The target is an SCP2 domain-containing protein from Bacillaceae, with the sequence: MDLDFFAEKMNNAHFIQPLLPNENLRIEFFVKNINKKSTLVLQKGNCHISSDDEFFHVQIIGEEKHFQDCFHSPIRLLQLVKLGAMEAKGSFRNILRIESLIQLCK

The binder is an antibody Fv, whose heavy and light variable domains start as: VH: QVQLQQSGPRLVRPSQTLSLTCAISGDSVNTDLIDWSWIRQSPSRGLEWLGRTLYYREWYNDYAVSVKSRITVNPDTSRNQFTLQLNSVTPEDTALYYCAREIFLTGKIVIWGQGTLVTVSS VL: QSALTQPASVSGSPGQSITISCTGTSSDIGAHDFVSWYQQHPDKAPKVLLYEVSERASGVSSRFSGSKSGNTASLTISGLQAEDQADYHCSSITDSDITVFGGGTKLTVL

Predicted structure:
């Protein structure tokens, strides 16, 4: 899972811009089997990895293999959550926004 | 160009079910990430969002807390429409009812039906 | 009891700027950028002006602008015109994924 590549791809794709929020949307990705946290900030024209991880609107939790499936296979985030392989915390609208953005960047 | 056409009765008796239909042209009811919503308006309550149906690989519904026990919003892909059913109506359900097309990811509502004034009285 | 609080009425003269407030909670306006504003003339359906706090809908004049701070969103109309006389409604989406509206504000142009 390469969040920098994901952020760059979203920033450069004109068709994605209407799906990006104007206010910062902060997503913490917690890879629990390696105890690694990364915070992605979504904003029109300014998607980036935060150096500050103290606040998030959405938290996505899973093992490294399930993050690999989520970003690099046809399997969708909500399918992984429904199967119990991953957990997503936050508003459903924001979780679906994140899933849609992941799918568009595949 | 997307258009919403409402139909249904204008008078409903207390304790009965209010049923309204919203027919869609220029779009599909199962278009991904579109909220098909019902909203009502009265002088005493203003605008009140009632509920929605949303397609994204499967159907999702959400309803306002105030009506959650009495409301169903159903999509119909074969007729390309969605319906409101509100059970056990009282005179407090008298309102102008709108259907609406809401963009799920932004909450933006550009397209509204023409409105149906429903009176609940004996 | 509207979930969001708006003033019942505001007024202004042509050419002036006015601001309409919309106050919610940390579970709606304070939580997300899902704030929209609607203009409604008599006997017509509402028309979206702004969404996502500050984005203008297609065809909406730059005289309409939006912002939020904490739990309060604001709609500002600059260069007030007679046709701006209407009802204005705010909306938000809560942490429970339901939409809530304000009570509405009647704008009178003097």
């Amino acid at each position: 899972m390469d969040l920098d590549f994901f952020a760059e791809k979203m920033n450069n794709a004109h068709f994605i811009q209407p799906l990006l929020p104007n206010e910062n949307l902060r997503i913490e990705f917690f890879v629990k089997n390696i105890n690694k946290k990364s915070t992605l900030v979504l904003q029109k024209g300014n998607c980036h990895i935060s150096s500050d991880d103290e606040f998030f609107h959405v938290q996505i939790i899973g093992e490294e293999k399930h993050f690999q499936d989520c970003f690099h296979s046809p399997i969708r985030l909500l399918q992984l959550v429904k199967l119990g392989a991953m957990e997503a915390k936050g508003s459903f609208r924001n979780i679906l926004r994140i899933e849609s953005l992941i799918q568009l960047c595949k | 160009q997307v258009q919403l056409q409402q139909s249904g009765p204008r008078l409903v008796r207390p304790s009965q079910t209010l049923s309204l239909t919203c027919a869609i042209s220029g779009d599909s009811v199962n278009t991904d990430l579109i909220d098909w919503s019902w909203i009502r308006q009265s002088p005493s309550r203003g605008l009140e969002w009632l509920g929605r149906t949303l397609y994204y690989r499967e159907w999702y519904n959400d309803y306002a807390v105030s009506v959650k026990s009495r409301i169903t919003v159903n999509p119909d892909t074969s007729r390309n429409q969605f319906t409101l059913q509100l059970n056990s109506v009282t005179p407090e359900d008298t309102a102008l009812y709108y259907c609406a097309r809401e963009i799920f990811l932004t909450g933006k509502i550009v397209i509204w039906g023409q409105g149906t004034l429903v009176t609940v009285s004996s | 009891q509207s979930a969001l609080t708006q003033p019942a009425s505001v007024s202004g003269s042509p050419g002036q700027s006015i601001t309409i407030s919309c106050t919610g909670t940390s579970s709606d306006i304070g939580a997300h950028d899902f704030v929209s504003w609607y203009q409604q003339h008599p006997d017509k359906a509402p028309k979206v002006l702004l969404y996502e706090v500050s984005e203008r809908a297609s065809g909406v004049s730059s005289r309409f602008s939006g912002s939020k701070s904490g739990n309060t969103a604001s709609l500002t109309i600059s260069g007030l015109q007679a046709e701006d006389q209407a009802d204005y409604h705010c909306s938000s989406i809560t942490d429970s994924d339901i939409t809530v509206f304000g009570g509405g504000t009647k704008l009178t142009v003097l």

The site is mostly helical. Target residues Phe92 and Leu96 offer hydrophobic surface among Arg93, Asn94, Arg97, Glu99, Ser100 and Gln103, with Ser91 in the preceding loop. Arg76, Leu78 and Lys82 form another part of the site, and Leu19, Asn22, Glu23 and His57 also contribute. Binder residues are marked heavy or light, and numbering runs sequentially along each chain, without an antibody scheme. All structures here are computed, so every effect on binding is a prediction.

The starting Fv, which serves as the current lead, cannot be placed reliably on the target, so its residues have no known partners. The first design changes heavy glutamate 102 to arginine and heavy phenylalanine 104 to leucine, both in CDR-H3. With these mutations, the binder is predicted to bind less avidly. Its placement remains uncertain, and the charge reversal cannot be judged apart from the loss of the ring.

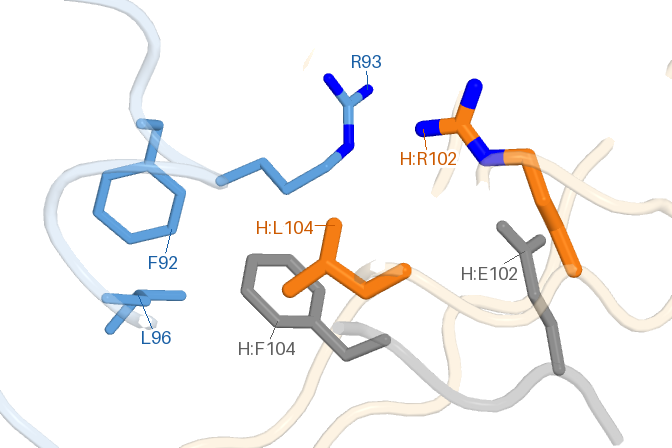
Heavy glutamate 102 to arginine and phenylalanine 104 to leucine, with old side chains in gray, new ones in orange, and target Phe92, Arg93 and Leu96 in blue. In every panel, a dashed line is a polar contact in that particular model; the text follows the consensus of the predictions, so the two can differ.

The next design changes only heavy phenylalanine 104 to threonine, putting a small polar side chain in place of an aromatic one. This variant is predicted to lose affinity. Neither version settles into a dependable pose, so no contact explains the loss.

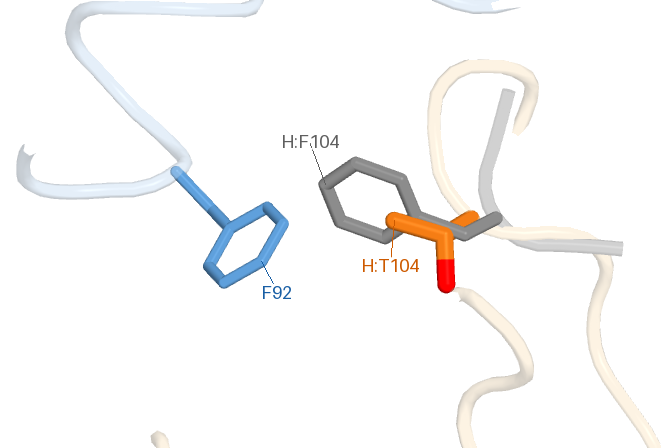
Heavy phenylalanine 104 to threonine near target Phe92, with the old binder laid onto the new pose.

Heavy leucine 54 to lysine, in CDR-H2, comes paired with light isoleucine 93 to alanine, in CDR-L3. The variant is dropped, as it is expected to bind worse. Both mutations remove branched hydrophobic side chains, but the docking is too uncertain to show whether that matters.

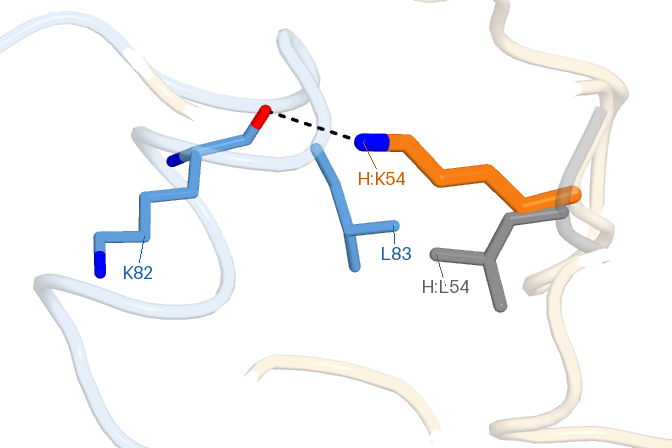
Heavy leucine 54 to lysine near target Lys82 and Leu83, with the old binder laid onto the new pose.

Heavy arginine 52 to methionine removes a positive charge from CDR-H2 while keeping a long side chain. Computed affinity decreases relative to the current lead. Again there is no trustworthy interface from which to read a cause.

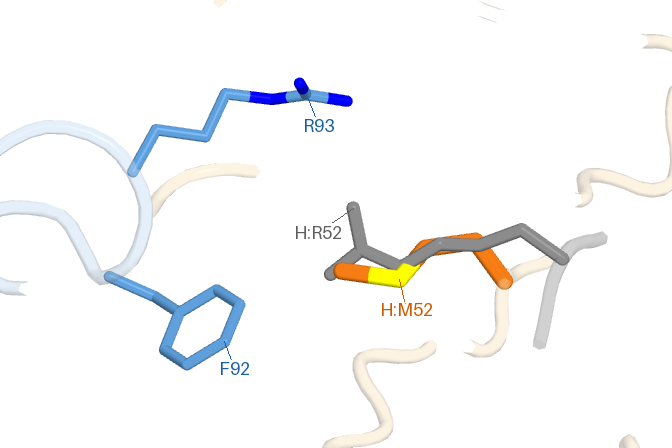
Heavy arginine 52 to methionine, with target Phe92 and Arg93.

Another CDR-H2 design changes heavy arginine 57 to tyrosine, where the old residue likewise has no assignable partner. With this mutation, the binder is predicted to bind far more avidly, and it becomes the current lead. The complex now has a well-defined pose, with heavy Tyr57 resting against target Arg76. An aromatic ring can lie along an arginine side chain where a second arginine would be repelled, so the mutation probably both relieves repulsion and adds packing.

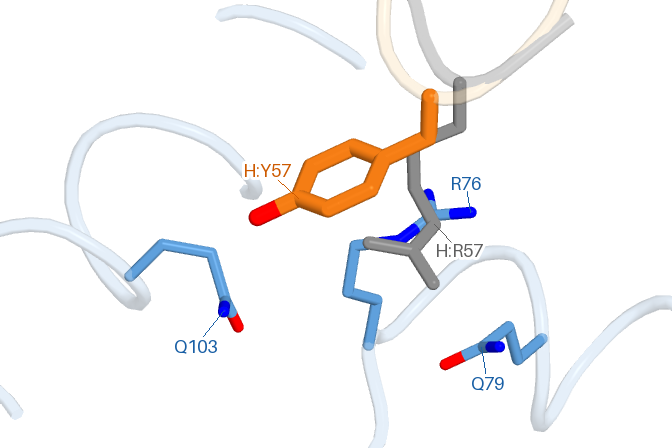
Heavy arginine 57 to tyrosine, with target Arg76, Gln79 and Gln103.

Heavy tyrosine 57 to glutamate then replaces the ring against target Arg76 with a negative charge. The variant loses affinity in the model. Heavy Glu57 does form salt bridges with target Arg76 and Lys82, and the contacts give no clear reason for the loss. One possibility is that these ion pairs repay the cost of shedding water less well than the ring's packing does.

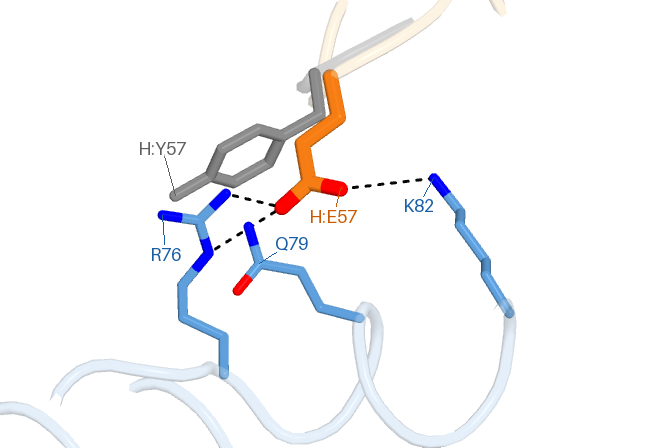
Heavy tyrosine 57 to glutamate near target Arg76, Gln79 and Lys82, with the old binder laid onto the new pose.

Heavy aspartate 35 to alanine is combined with heavy isoleucine 103 to glycine. The aspartate, in CDR-H1, forms a salt bridge with target Arg93, while the isoleucine, in CDR-H3, has no lasting contact. The prediction is no real gain or loss, and the current lead stands. Neither new residue holds on to the target, but heavy Leu105 now meets target Leu96 and light Glu52 pairs with target Arg97. These additions may offset the lost bridge.

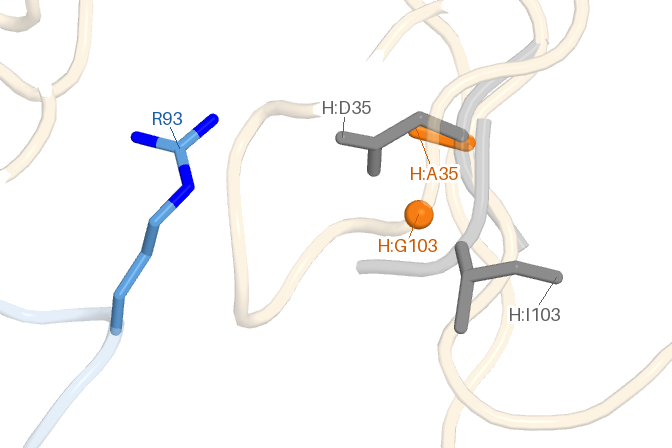
Heavy aspartate 35 to alanine and isoleucine 103 to glycine, with target Arg93.

The next design changes light histidine 32 to tyrosine and light isoleucine 93 to aspartate. The histidine, in CDR-L1, only grazes target Ser91 and Asn94, and the isoleucine lies against target Arg93. Predicted affinity increases greatly, and both mutations join heavy Tyr57 in the current lead. Light Tyr32 packs against target His57 and Ser91, while light Asp93 just reaches target Arg93. Nearby, light Asp97 trades its salt bridge with that arginine for a hydrogen bond to the backbone of target Phe92. Fuller packing by the larger ring and an added acid near the arginine may both help, but their shares cannot be separated.

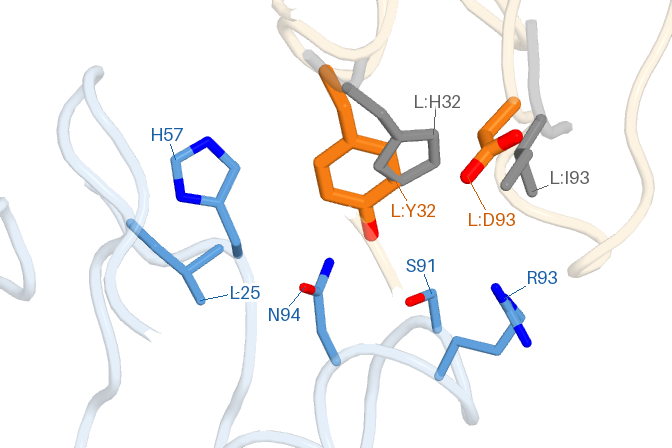
Light histidine 32 to tyrosine and isoleucine 93 to aspartate, with target His57, Ser91, Arg93 and Asn94.

Heavy leucine 33 to glutamate alters a CDR-H1 residue that touches target Leu19. With this mutation, the binder is expected to bind far less avidly. Heavy Glu33 finds no stable partner and the pose shifts. Heavy Tyr56 makes new contacts, but target Arg76 loses both the packing of heavy Tyr57 and a salt bridge from heavy Glu58. A carboxylate is a poor match for a leucine surface, and that mismatch plausibly unsettles the neighbouring loop.

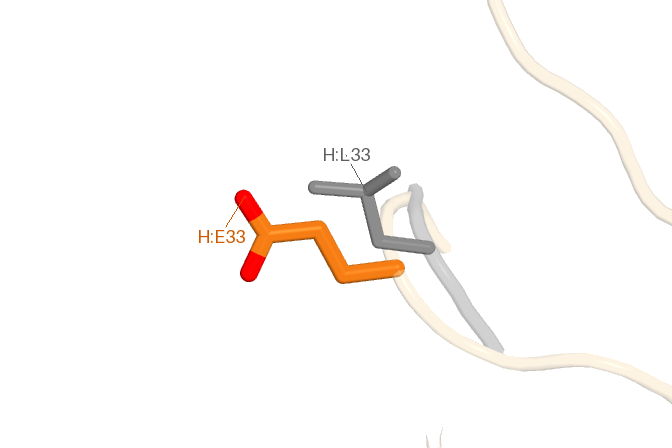
Heavy leucine 33 to glutamate, with the old binder laid onto the new pose and no target residue near enough to draw.

In CDR-H3, heavy phenylalanine 104 to tyrosine accompanies heavy leucine 105 to threonine. The phenylalanine lies against target Arg93, Leu96 and Arg97, and the leucine against Arg97. The variant is predicted to keep about the same affinity and is not carried forward. Heavy Tyr104 contacts target Phe92, Arg93 and Leu96, with backbone hydrogen bonding to Arg93. Heavy Thr105 stays against target Arg97 and bonds to it through its own backbone. The pair seems to exchange one set of interactions for another of similar worth.

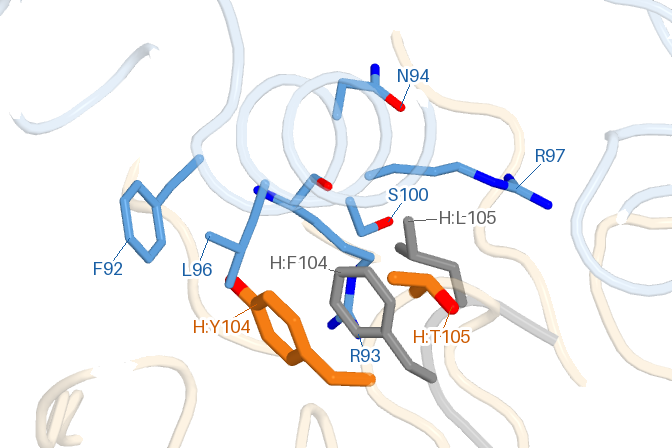
Heavy phenylalanine 104 to tyrosine and leucine 105 to threonine, with target Phe92, Arg93, Leu96 and Arg97.

Heavy tyrosine 57 to isoleucine comes with heavy tyrosine 60 to tryptophan. The first tyrosine rests on target Arg76, the second on target Phe92 and Leu96. This design is dropped, with far worse modelled binding. In a shifted pose, heavy Ile57 lies against target Leu78, Gln79 and Lys82, heavy Trp60 retains only target Phe92, and heavy Glu58 loses its bridge to target Arg76. The altered hold on that arginine is a plausible cause, though either mutation could be responsible.

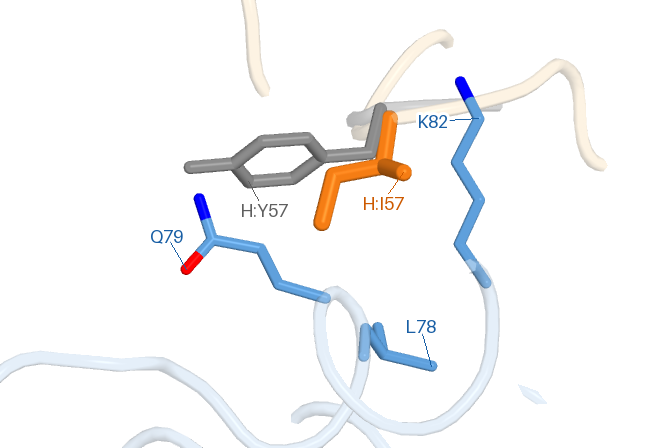
Heavy tyrosine 57 to isoleucine near target Leu78, Gln79 and Lys82, with the old binder laid onto the new pose.

Heavy phenylalanine 104 to glutamate puts an acid where the ring meets target Arg93, Leu96 and Arg97. Computed affinity is roughly maintained, and the current lead stays. Heavy Glu104 gives up the packing and forms a salt bridge with target Arg93. The even trade suggests that this position does not require a ring.

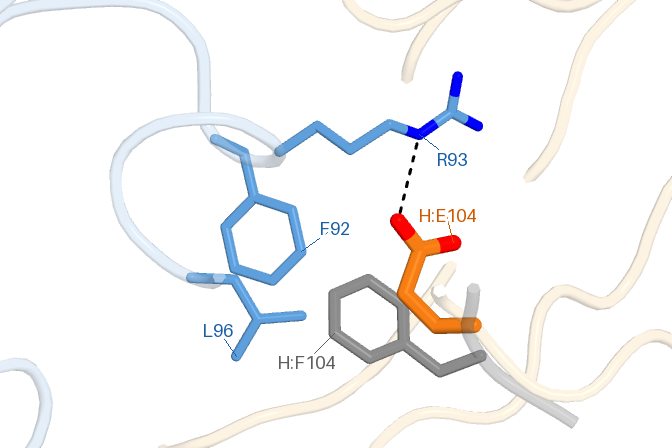
Heavy phenylalanine 104 to glutamate near target Phe92, Arg93 and Leu96, with the old binder laid onto the new pose.

Heavy tyrosine 57 to arginine restores the starting residue at the contact with target Arg76. With this reversal, the binder is predicted to bind far less avidly. Heavy Arg57 still touches target Arg76, bringing like charges together, and the bridge from heavy Glu58 to that residue disappears. This supports the inference that repulsion here hampers the starting Fv.

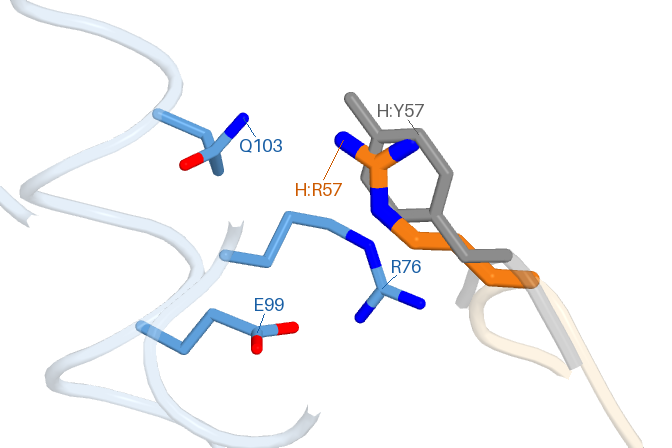
Heavy tyrosine 57 to arginine, with target Arg76, Glu99 and Gln103.

Light glutamate 55 to asparagine changes a CDR-L2 residue that lies against target Asn22. The variant essentially keeps its predicted affinity and is not adopted. Light Asn55 forms a hydrogen bond with the same partner, which may do little more than replace bonds that both amides could make with water.

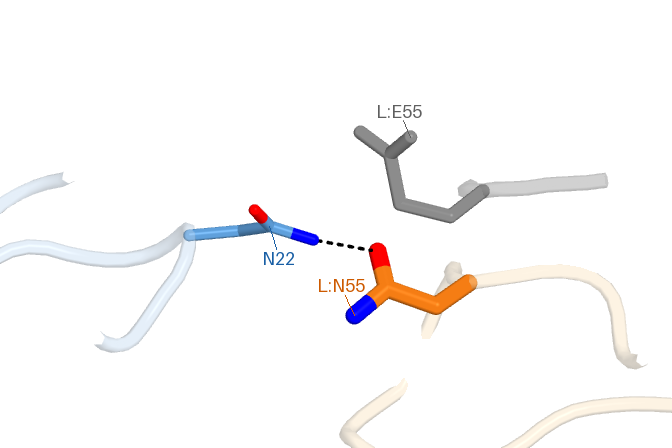
Light glutamate 55 to asparagine, with target Asn22.

Heavy arginine 52 to glutamine neutralizes a residue that sits against target Arg93 despite their like charges. The model shows no clear gain or loss, so the arginine stays. Heavy Gln52 only brushes target Arg93, and the pose shifts. Heavy Tyr57 moves from target Arg76 to Leu78, and heavy Glu58 loses its bridge to target Arg76. Any relief of repulsion may be cancelled by the lost contacts.

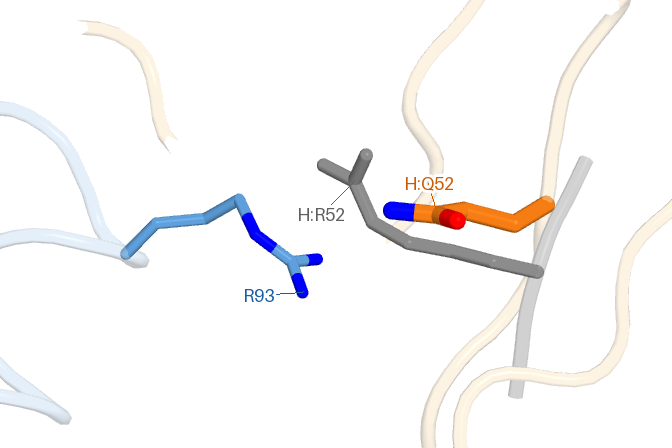
Heavy arginine 52 to glutamine, with target Arg93.

Heavy phenylalanine 104 to threonine is now made in the current lead, where the ring contacts target Arg93, Leu96 and Arg97. Predicted affinity increases, and the mutation is carried forward. Heavy Thr104 hydrogen-bonds through its backbone to target Arg93, while heavy Leu105 gains packing against target Leu96 and light Phe34 against target Ser91. The smaller side chain may let its neighbours settle closer. The same mutation is unfavourable in the starting Fv, so its benefit apparently depends on the mutations adopted since.

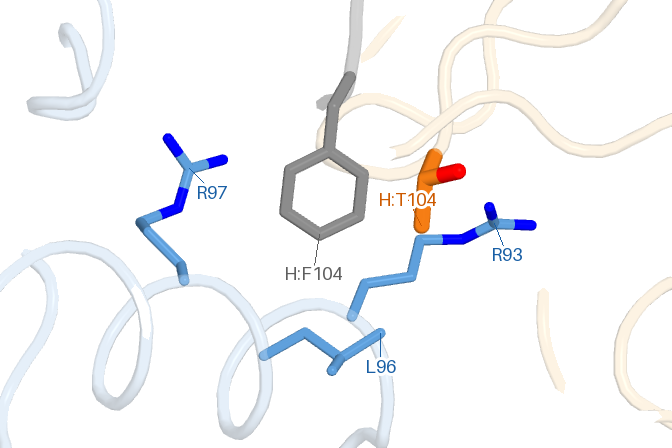
Heavy phenylalanine 104 to threonine, with target Arg93, Leu96 and Arg97.

Heavy tyrosine 57 to histidine is paired with light tyrosine 32 to aspartate. In the current lead, the heavy tyrosine touches target Arg76 and Gln103, and the light one touches target Ser91. The variant is dropped, as it is predicted to bind far worse. Heavy His57 keeps only target Arg76, light Asp32 scarcely reaches target Ser91 and Asn94, and light Phe34 loses its contact with target Ser91. Thinner packing at both places is the likely cause, although neither mutation is tested alone.

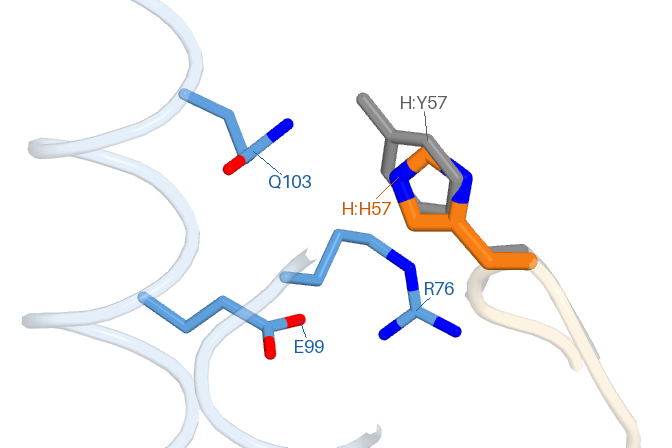
Heavy tyrosine 57 to histidine, with target Arg76, Glu99 and Gln103.

The best design overall carries heavy arginine 57 to tyrosine, heavy phenylalanine 104 to threonine, light histidine 32 to tyrosine and light isoleucine 93 to aspartate. Its interface is modelled with confidence, and it is predicted to bind far better than the starting Fv.

Its sequence is: VH: QVQLQQSGPRLVRPSQTLSLTCAISGDSVNTDLIDWSWIRQSPSRGLEWLGRTLYYYEWYNDYAVSVKSRITVNPDTSRNQFTLQLNSVTPEDTALYYCAREITLTGKIVIWGQGTLVTVSS VL: QSALTQPASVSGSPGQSITISCTGTSSDIGAYDFVSWYQQHPDKAPKVLLYEVSERASGVSSRFSGSKSGNTASLTISGLQAEDQADYHCSSDTDSDITVFGGGTKLTVL

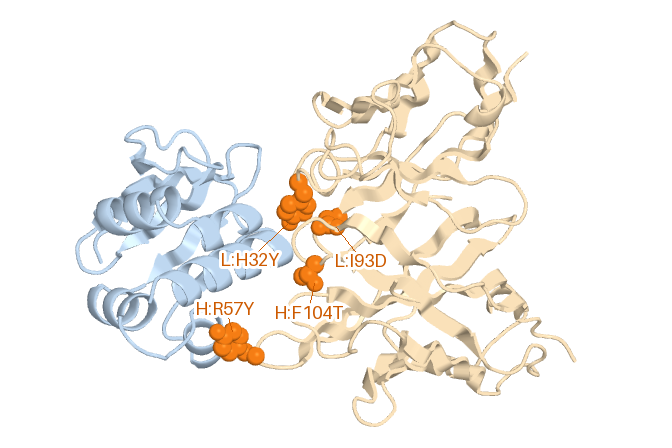
The whole final complex, with the target in pale blue, the binder in pale orange and the side chains that differ from the start as orange spheres.

The predictions favour a binder that meets this target's arginines with acids, backbone hydrogen bonds and close packing. Target Arg93 forms salt bridges with heavy Asp35, heavy Glu102 and light Asp93, and hydrogen bonds with light Thr99 and the backbone of heavy Thr104. Target Arg97 engages light Glu52 and heavy Leu105. Target Arg76 is best served by tyrosine at heavy 57, beside heavy Glu58, which bridges to both that arginine and target Lys82.

Hydrophobic and aromatic side chains cover the uncharged surface. Heavy Leu33 and Leu105 meet target Leu96 in the final model, heavy Tyr60 meets target Phe92, and light Tyr32 and Phe34 lie over target Ser91. Once the pose is established, a small threonine is favoured at heavy 104, while heavy 52 and light 55 tolerate the neutral amides tried there.

The predictions argue most clearly against a positive charge at heavy 57 and an acid at heavy 33, and they disfavour the paired replacements of interface tyrosines. Opposite charge alone is not a sufficient guide: at heavy 57, a ring that packs is predicted to bind better than a glutamate that forms salt bridges.